# Side-chain swaps in a nanobody against an AraC-like DNA-binding protein

Target, an AraC-like DNA-binding protein from Pedobacter cryoconitis (possibly one domain of it): MYGGGQEIKCSTMKNSESYNTMLLNRLLIFIEANIRDTSLNATVICDHLGVSRTVLYVRLRNSTCQTLHEFIKSVRLKRSLLLLQEERLNIGQIAYEVGFSSHSYFDRCFVDYFGFRPKDYSLNKPIVKKEAWN

Starting nanobody, numbered sequentially like the target: QVQLVESGGGLVQPGGSLRLSCVDSRSLFSFSTVNWYRQAPGKERELVAALFEGAAPYYADSVKGRFTISRDNAKNTVYLQMRDLKPEDTAVYYCNLKLSVSRSRDPWGQGTQVTVSS

Backbone model:
Amino acid sequence: MYGGGQEIKCSTMKNSESYNTMLLNRLLIFIEANIRDTSLNATVICDHLGVSRTVLYVRLRNSTCQTLHEFIKSVRLKRSLLLLQEERLNIGQIAYEVGFSSHSYFDRCFVDYFGFRPKDYSLNKPIVKKEAWN
Amino acid sequence: QVQLVESGGGLVQPGGSLRLSCVDSRSLFSFSTVNWYRQAPGKERELVAALFEGAAPYYADSVKGRFTISRDNAKNTVYLQMRDLKPEDTAVYYCNLKLSVSRSRDPWGQGTQVTVSS
């Protein structure tokens, strides 16, 4: 609420995009490589990236309007779309594969973030998908 | 400040087509999910389509097969191609960037009216 009044962060992302883009890409790569690690935290991430907590938090907020924990959760949720698309794992397995500790919590976070259920995404294939071709 | 501008709405006859555009002057699309929502009079806003990086798009059942969401990264523009329009597609259409898992601070456009009527 009150702290959220520092929203100037989102409007300034374009002006330093090159550096912030490189840092965010390195962060994304590290999170994805450790996506199942429930102990992933700011200390581990800062050590890997070679940046201070202040730099990490400021750059992350400016670029994504998120806390670190929110950002990690969003990366996990986005990765789950790829796994749903592959149709190799059931939804419960996918929840754990992307680092959630419970299927029900994953489902709620997924709906809150995307606006549809994981099941609905699995069934939401283009009409020209492979069943027409076997 | 992130500013989204929708365009391409208008009045069409049933069966017609429109292409909506959503332009983001701040180049945020590569870090976000882009959504199209619509709100018909007296109804709640509903998700129509969503575009993801590296994954298949999502479409609501009511528009599947008729609407296509796509992106032109060089122009920082997302499109919603609407074909075979029906009176029930009449609504204000909004684009939205999903920036975080929390619902606050997601940028929204001002909307563009689509009216499907004889």

Nothing was measured in a lab, so every structure and outcome here is a computed prediction.

1. Note: T33->A/F52->K/R105->K was expected to weaken the complex greatly relative to the starting nanobody. The mutant could not be placed confidently. In CDR2, F52 had packed against target L81, F114, F116 and Y121, a largely hydrophobic patch that probably suits lysine poorly. T33 had only grazed the target and R105 had no lasting contact, but the swaps were not tested separately.

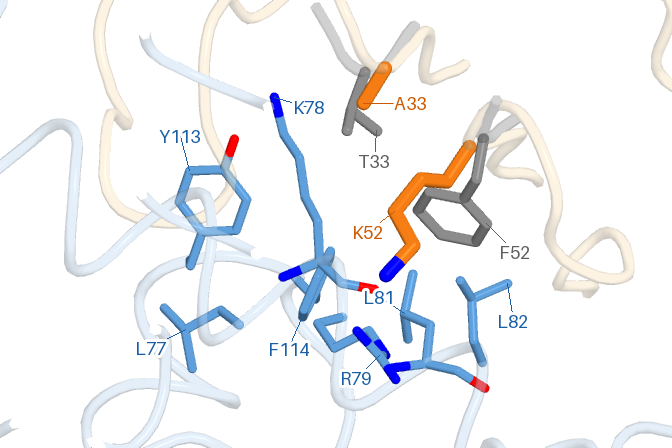
F52->K and T33->A laid onto the earlier pose near target L81, Y113 and F114, with old side chains gray, new ones orange and target residues blue. Each close-up shows one of several predicted models, with close polar atoms joined by dashes; the text counts only contacts that most of the models share.

2. F31->T/Y58->T/S102->Y — predicted call: far worse. No reliable pose emerged. F31 in CDR1 had rested on target L24, with a backbone hydrogen bond to K78, while Y58 in CDR2 had covered target F116, Y121 and N124. Threonine offers much less surface than either ring, a plausible cost. The bulky tyrosine at 102 replaced a serine that just brushed target E70.

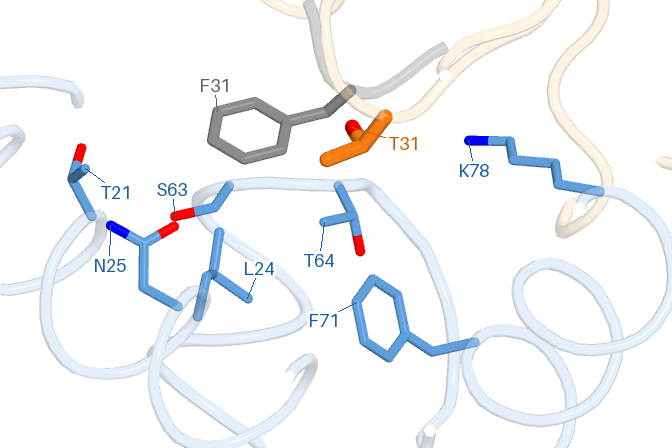
F31->T beside target L24, F71 and K78.

3. Here is the call for S27->R/T33->E/Y58->F: predicted binding was sharply down. The binding mode became uncertain. S27 had made no steady contact, and position 58 lost only a hydroxyl. Glutamate at 33, however, would put a charge beside target Y113 and F114. That may have been unfavorable despite the nearby target K78.

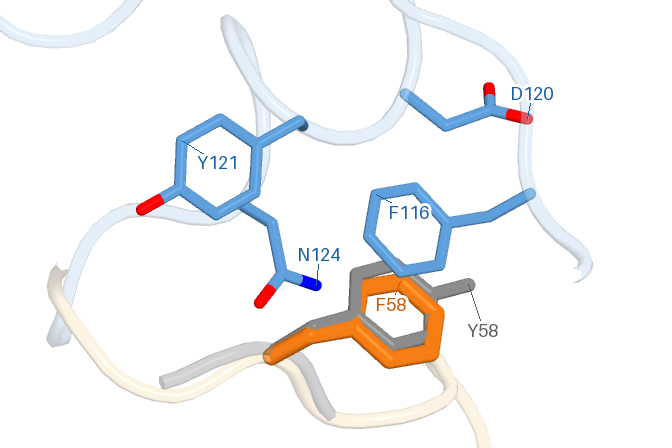
Y58->F laid onto the earlier pose, with target F116, D120, Y121 and N124.

4. Put simply, L28->I/Y58->P was predicted to make the nanobody stick much less tightly. Again there was no convincing placement. Since the conservative swap at 28 involved no stable contact, I suspect the proline, which removed the ring lying on target F116 and Y121 and could have distorted the backbone. The starting design remained the current lead.

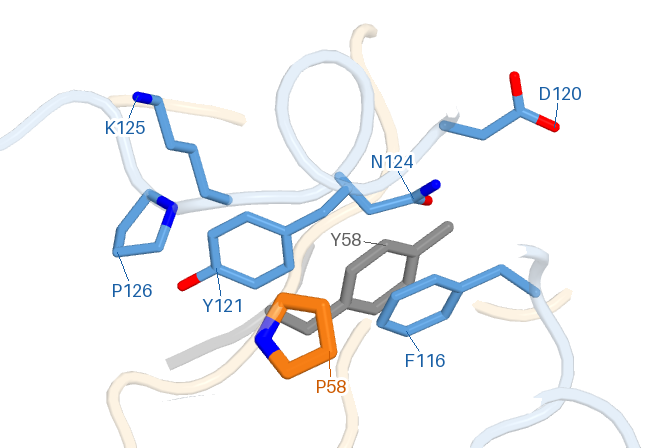
Y58->P near target F116, Y121 and N124.

5. Note re S30->R/V101->P: it improved predicted affinity. S30 in CDR1 had not engaged the target, whereas the longer arginine hydrogen-bonded to target N25. In CDR3, proline kept valine's packing against the helical target residues E70, K73, S74 and Y113, and may have stiffened the loop. Either swap could have helped, and both were carried forward in the current lead.

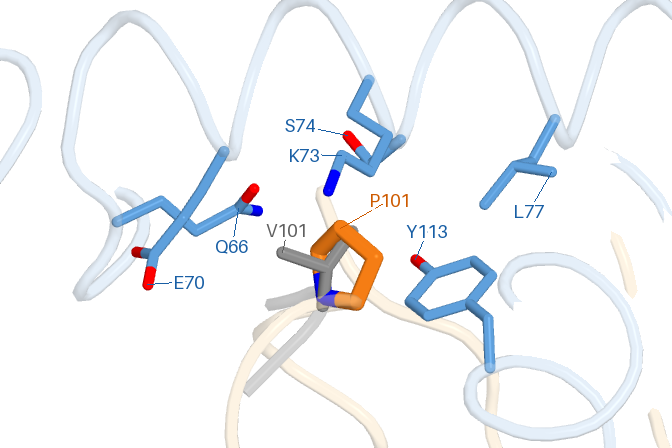
V101->P among target E70, K73, S74 and Y113.

6. Note: T33->V/G54->A was expected to strengthen the complex. Valine packed on target Y113 and F114 as threonine did in the current lead, but with a methyl replacing the hydroxyl, probably a better match for those rings. Alanine turned a glancing contact with target L82 into packing. Elsewhere, binder S100 settled against target Q66, and binder F52 left target Y121. This mutant became the current lead.

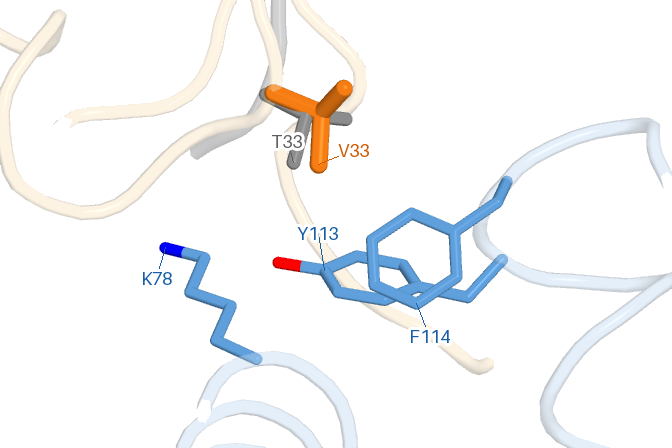
T33->V beside target K78, Y113 and F114.

7. P57->V/S100->G — predicted call: worse. P57 had only skimmed target Y121 and N124, and valine gained a backbone hydrogen bond to Y121. However, binder A56 lost its backbone bonds to target Q85 and Y121, and binder A55 came off target L81. Glycine at 100 also gave up serine's packing on target Q66 and hydrogen bond to E70. The losses apparently outweighed the gain, and the current lead stayed.

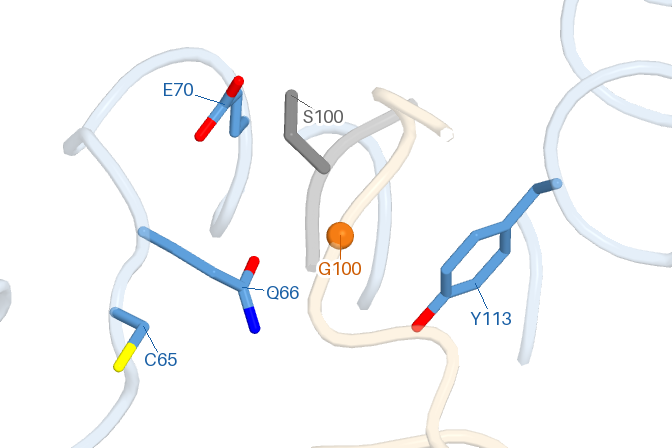
S100->G near target Q66, E70 and Y113.

8. Here is the call for A54->G/Y58->R: predicted binding was far down. No dependable pose was found. Glycine removed the methyl that had touched target L82, and arginine replaced a ring packed against target F116, D120, Y121 and N124. Although arginine might have paired with D120, this surface seemed to prefer an aromatic, an inference clouded by the accompanying swap.

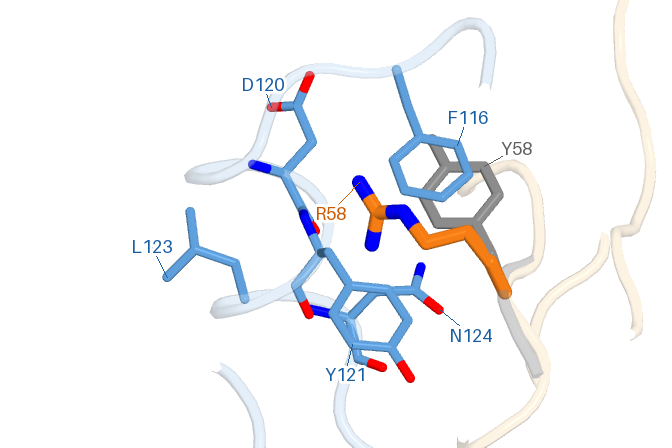
Y58->R laid onto the earlier pose, near target F116, D120 and Y121.

9. Put simply, A54->G/P57->V/S100->G was predicted to make the nanobody stick more tightly. The pose shifted. G54 let go of target L82 and G100 made only light contact, but V57 now packed on the hydrophobic target residues F116 and V128. In CDR1, F29 settled onto target T64 and C65, R30 traded target N25 for a backbone-to-backbone hydrogen bond with S63, and F31 left target L24 and T64. Only position 54 differed from mutant 7, so glycine made the difference in this background, perhaps by letting CDR2 reseat. This became the current lead.

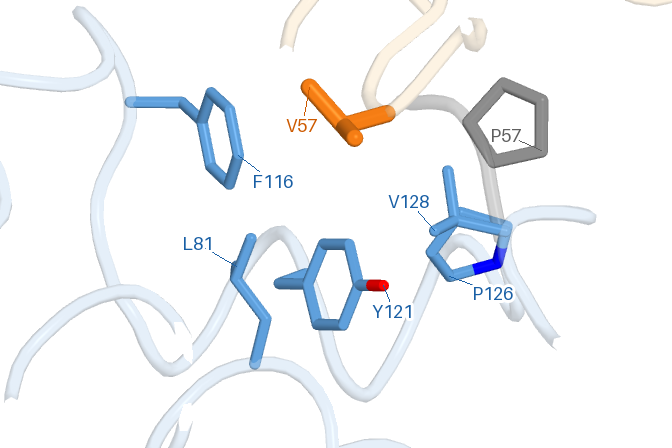
P57->V with target F116, Y121 and V128.

10. Note re R30->S/V57->P/G100->S: it weakened predicted affinity. These reversions shifted the pose. Position 30 lost its backbone bond to target S63 and its packing on W133, proline lost valine's hold on target F116 and V128, and binder F29 left target T64 and C65. S100 recovered its hydrogen bond to target E70, which apparently did not compensate.

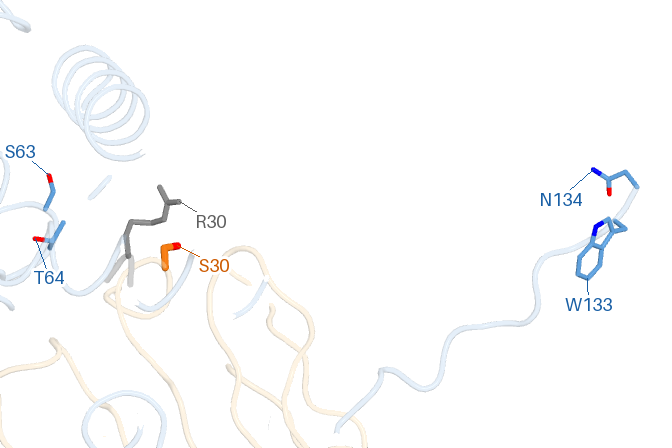
R30->S near target S63, T64 and W133.

11. Note: L28->N/F31->N was expected to weaken the complex severely. The mutant had no well-defined placement. L28 had made no steady contact, but in the current lead F31 nestled against target F71, S74, V75 and K78, with a backbone hydrogen bond to Y113. A small polar amide probably could not fill that largely nonpolar site.

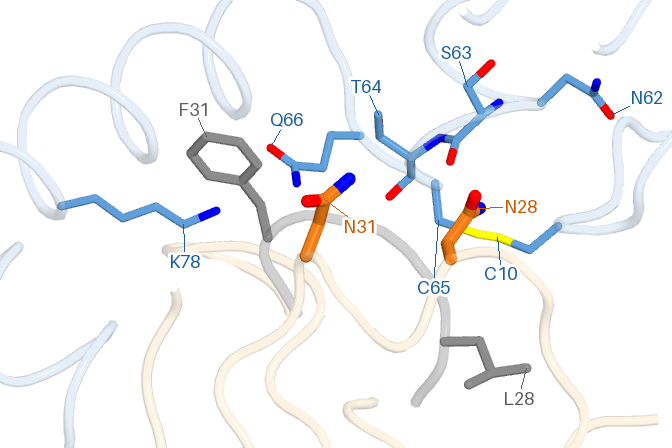
F31->N and L28->N near target T64, C65 and K78.

12. R30->S/F31->P/E53->D — predicted call: far worse. The pose moved, and none of the swapped residues kept a steady contact. Proline removed both the ring at 31 and its backbone NH, while serine surrendered the contacts with target S63 and W133. E53 had only grazed target K78 and E131. In CDR3, K98 also lost its salt bridge to target D112.

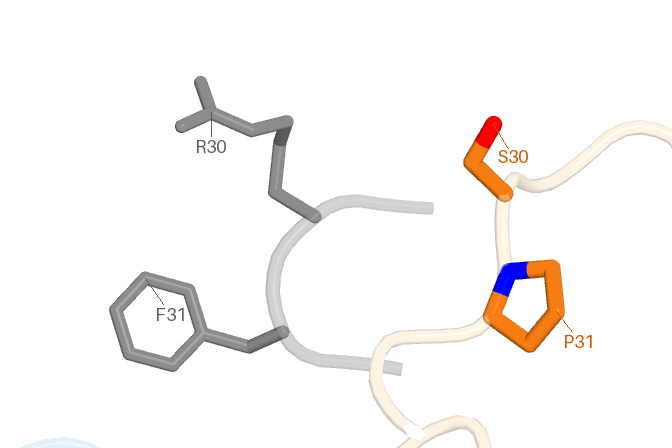
F31->P and R30->S, with the earlier binder laid onto the new pose and no target residues drawn.

13. Here is the call for R30->S/E53->D: predicted binding was steeply down. Thus the previous mutant's proline was not needed for a large loss. Position 30 again disengaged, and D53 only brushed target K78. In the shifted pose, binder F29 left target T64 and C65, and binder F31 left target S74, although binder Y59 gained target P126. Arginine's packing on target W133 may help seat CDR1, but the shorter acid at 53 could also have contributed.

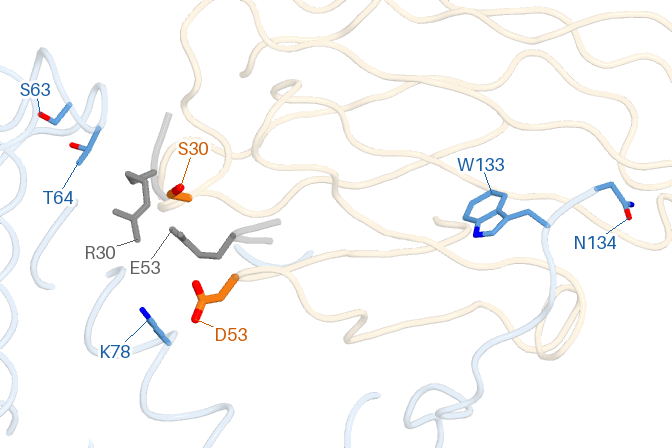
R30->S and E53->D with target S63, K78 and W133.

14. Put simply, F29->S/F31->Y/G100->H was predicted to make the nanobody stick far less tightly. Serine lost phenylalanine's packing along target N62 to C65, and the pose changed. Y31 kept the backbone bond to target Y113 but lay on T64 instead of F71 and V75, perhaps because its hydroxyl fitted poorly there. H100 reached target E70, yet binder R30 lost its bond to target S63, and binder K98 its salt bridge to target D112.

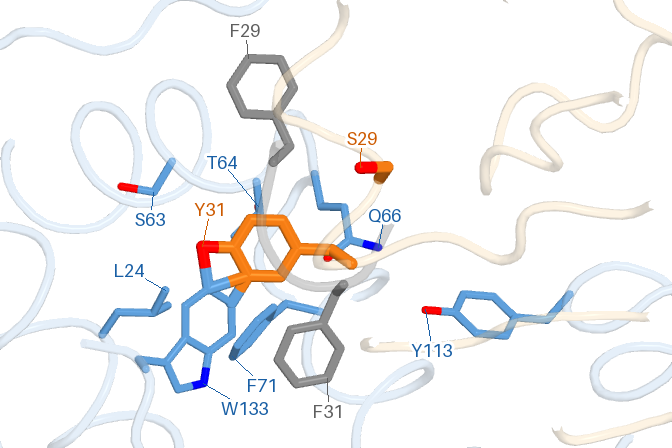
F31->Y and F29->S near target S63, T64, F71 and Y113.

15. Note re R30->G/A55->G: it greatly weakened predicted affinity. No pose could be assigned with confidence. Glycine at 30 removed the side chain that had lain on target W133, whereas A55 had made only a slight contact with target V128. The added glycines may also have left CDR1 and CDR2 too flexible.

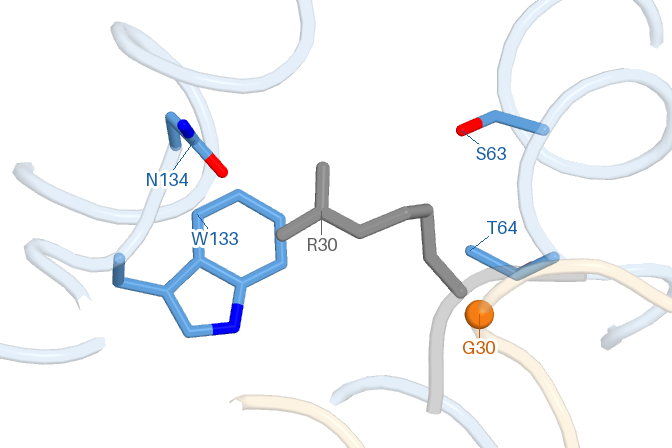
R30->G laid onto the earlier pose, beside target S63, T64 and W133.

16. Note: F52->T/R103->S was expected to weaken the complex substantially. F52 had packed against target K78, L81, Y113 and F114, a patch the smaller threonine scarcely reached. In CDR3, serine lost arginine's salt bridge to target E70 and hydrogen bond to the C65 backbone. The pose shifted, with binder L28 replacing F29 on target T64 and C65. Either shortened side chain could have been responsible.

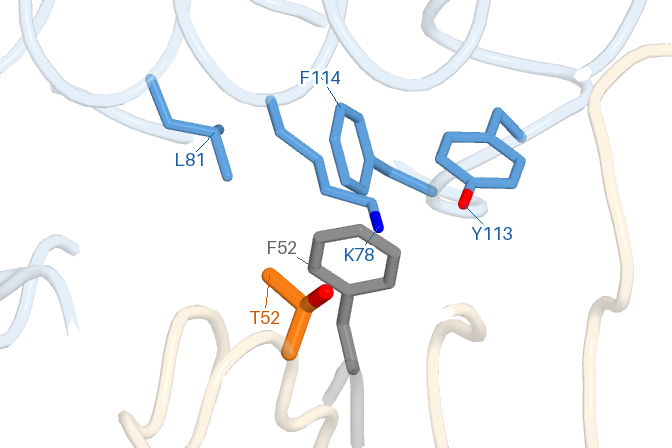
F52->T among target K78, L81, Y113 and F114.

17. R30->W/A50->V/F52->D — predicted call: worse. Tryptophan found no steady partner, losing target S63 and W133. Valine packed on target F116, which alanine had only grazed. Aspartate stayed against target L81 and F114 and formed a salt bridge with K78, which may have cushioned the loss of the ring. As the pose shifted, binder F31 lost target V75, and binder N35 lost its hydrogen bond to the target F114 backbone.

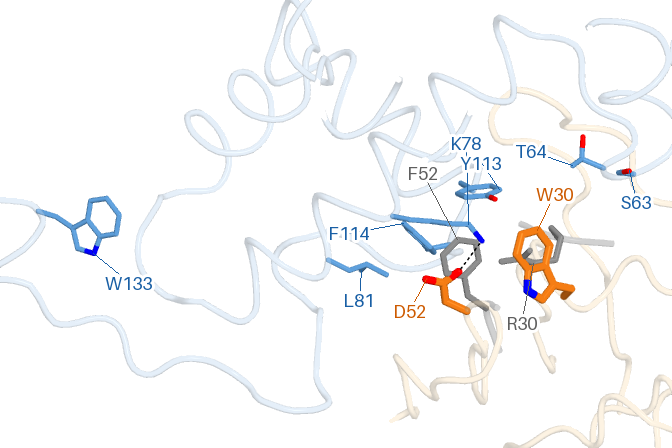
F52->D and R30->W with target K78, L81, F114 and W133.

18. Here is the call for R26->S/F29->L/S102->R: predicted binding was heavily down. Position 26 had no stable contact before or after. Leucine, though hydrophobic, did not retain phenylalanine's packing along target N62 to C65. Position 102 exchanged a hydrogen bond to target K73 for a salt bridge to E70, but in the altered pose binder R30 lost target S63, and binder F31 slid from target S74 and V75 to L24.

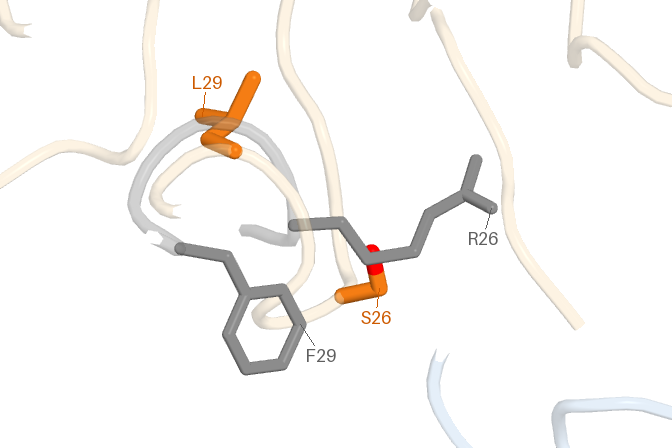
F29->L and R26->S, with the earlier binder laid onto the new pose and no target residues drawn.

Mutant 9 was the best overall, with a confidently modelled interface and far better predicted binding than the start. It carried S30->R/T33->V/P57->V/S100->G/V101->P, with position 54 back at glycine.

Final sequence: QVQLVESGGGLVQPGGSLRLSCVDSRSLFRFSVVNWYRQAPGKERELVAALFEGAAVYYADSVKGRFTISRDNAKNTVYLQMRDLKPEDTAVYYCNLKLGPSRSRDPWGQGTQVTVSS

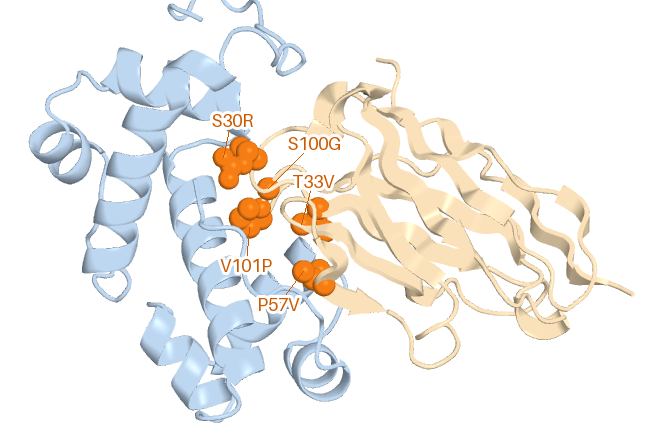
The final complex, with the target pale blue, the binder pale orange and side chains that differ from the start as orange spheres.

The predictions favored aromatic and hydrophobic packing at the core of this interface. Binder F29 lay along target N62 to C65, F31 against target F71 and V75, and F52 against target L81, Y113 and F114. Binder V33 also met target Y113 and F114, while binder L47, V57 and Y58 covered target F116. Proline suited binder position 101, and glycine at 54 was preferred alongside V57 and G100.

Around that core, the favored design had long basic side chains: R30 on target W133, K98 paired with target D112, and R103 with target E70. Binder N35, K64 and S102 added hydrogen bonds to target F114, N124 and K73, respectively.

The predictions argued against replacing the binder's rings at 29, 31, 52 and 58, or its arginine at 30, even when the mutant gained a salt bridge. Every mutant combined swaps, so these preferences remain inferences. As mutants 7 and 9 showed, the same swaps can fare differently when one nearby residue changes.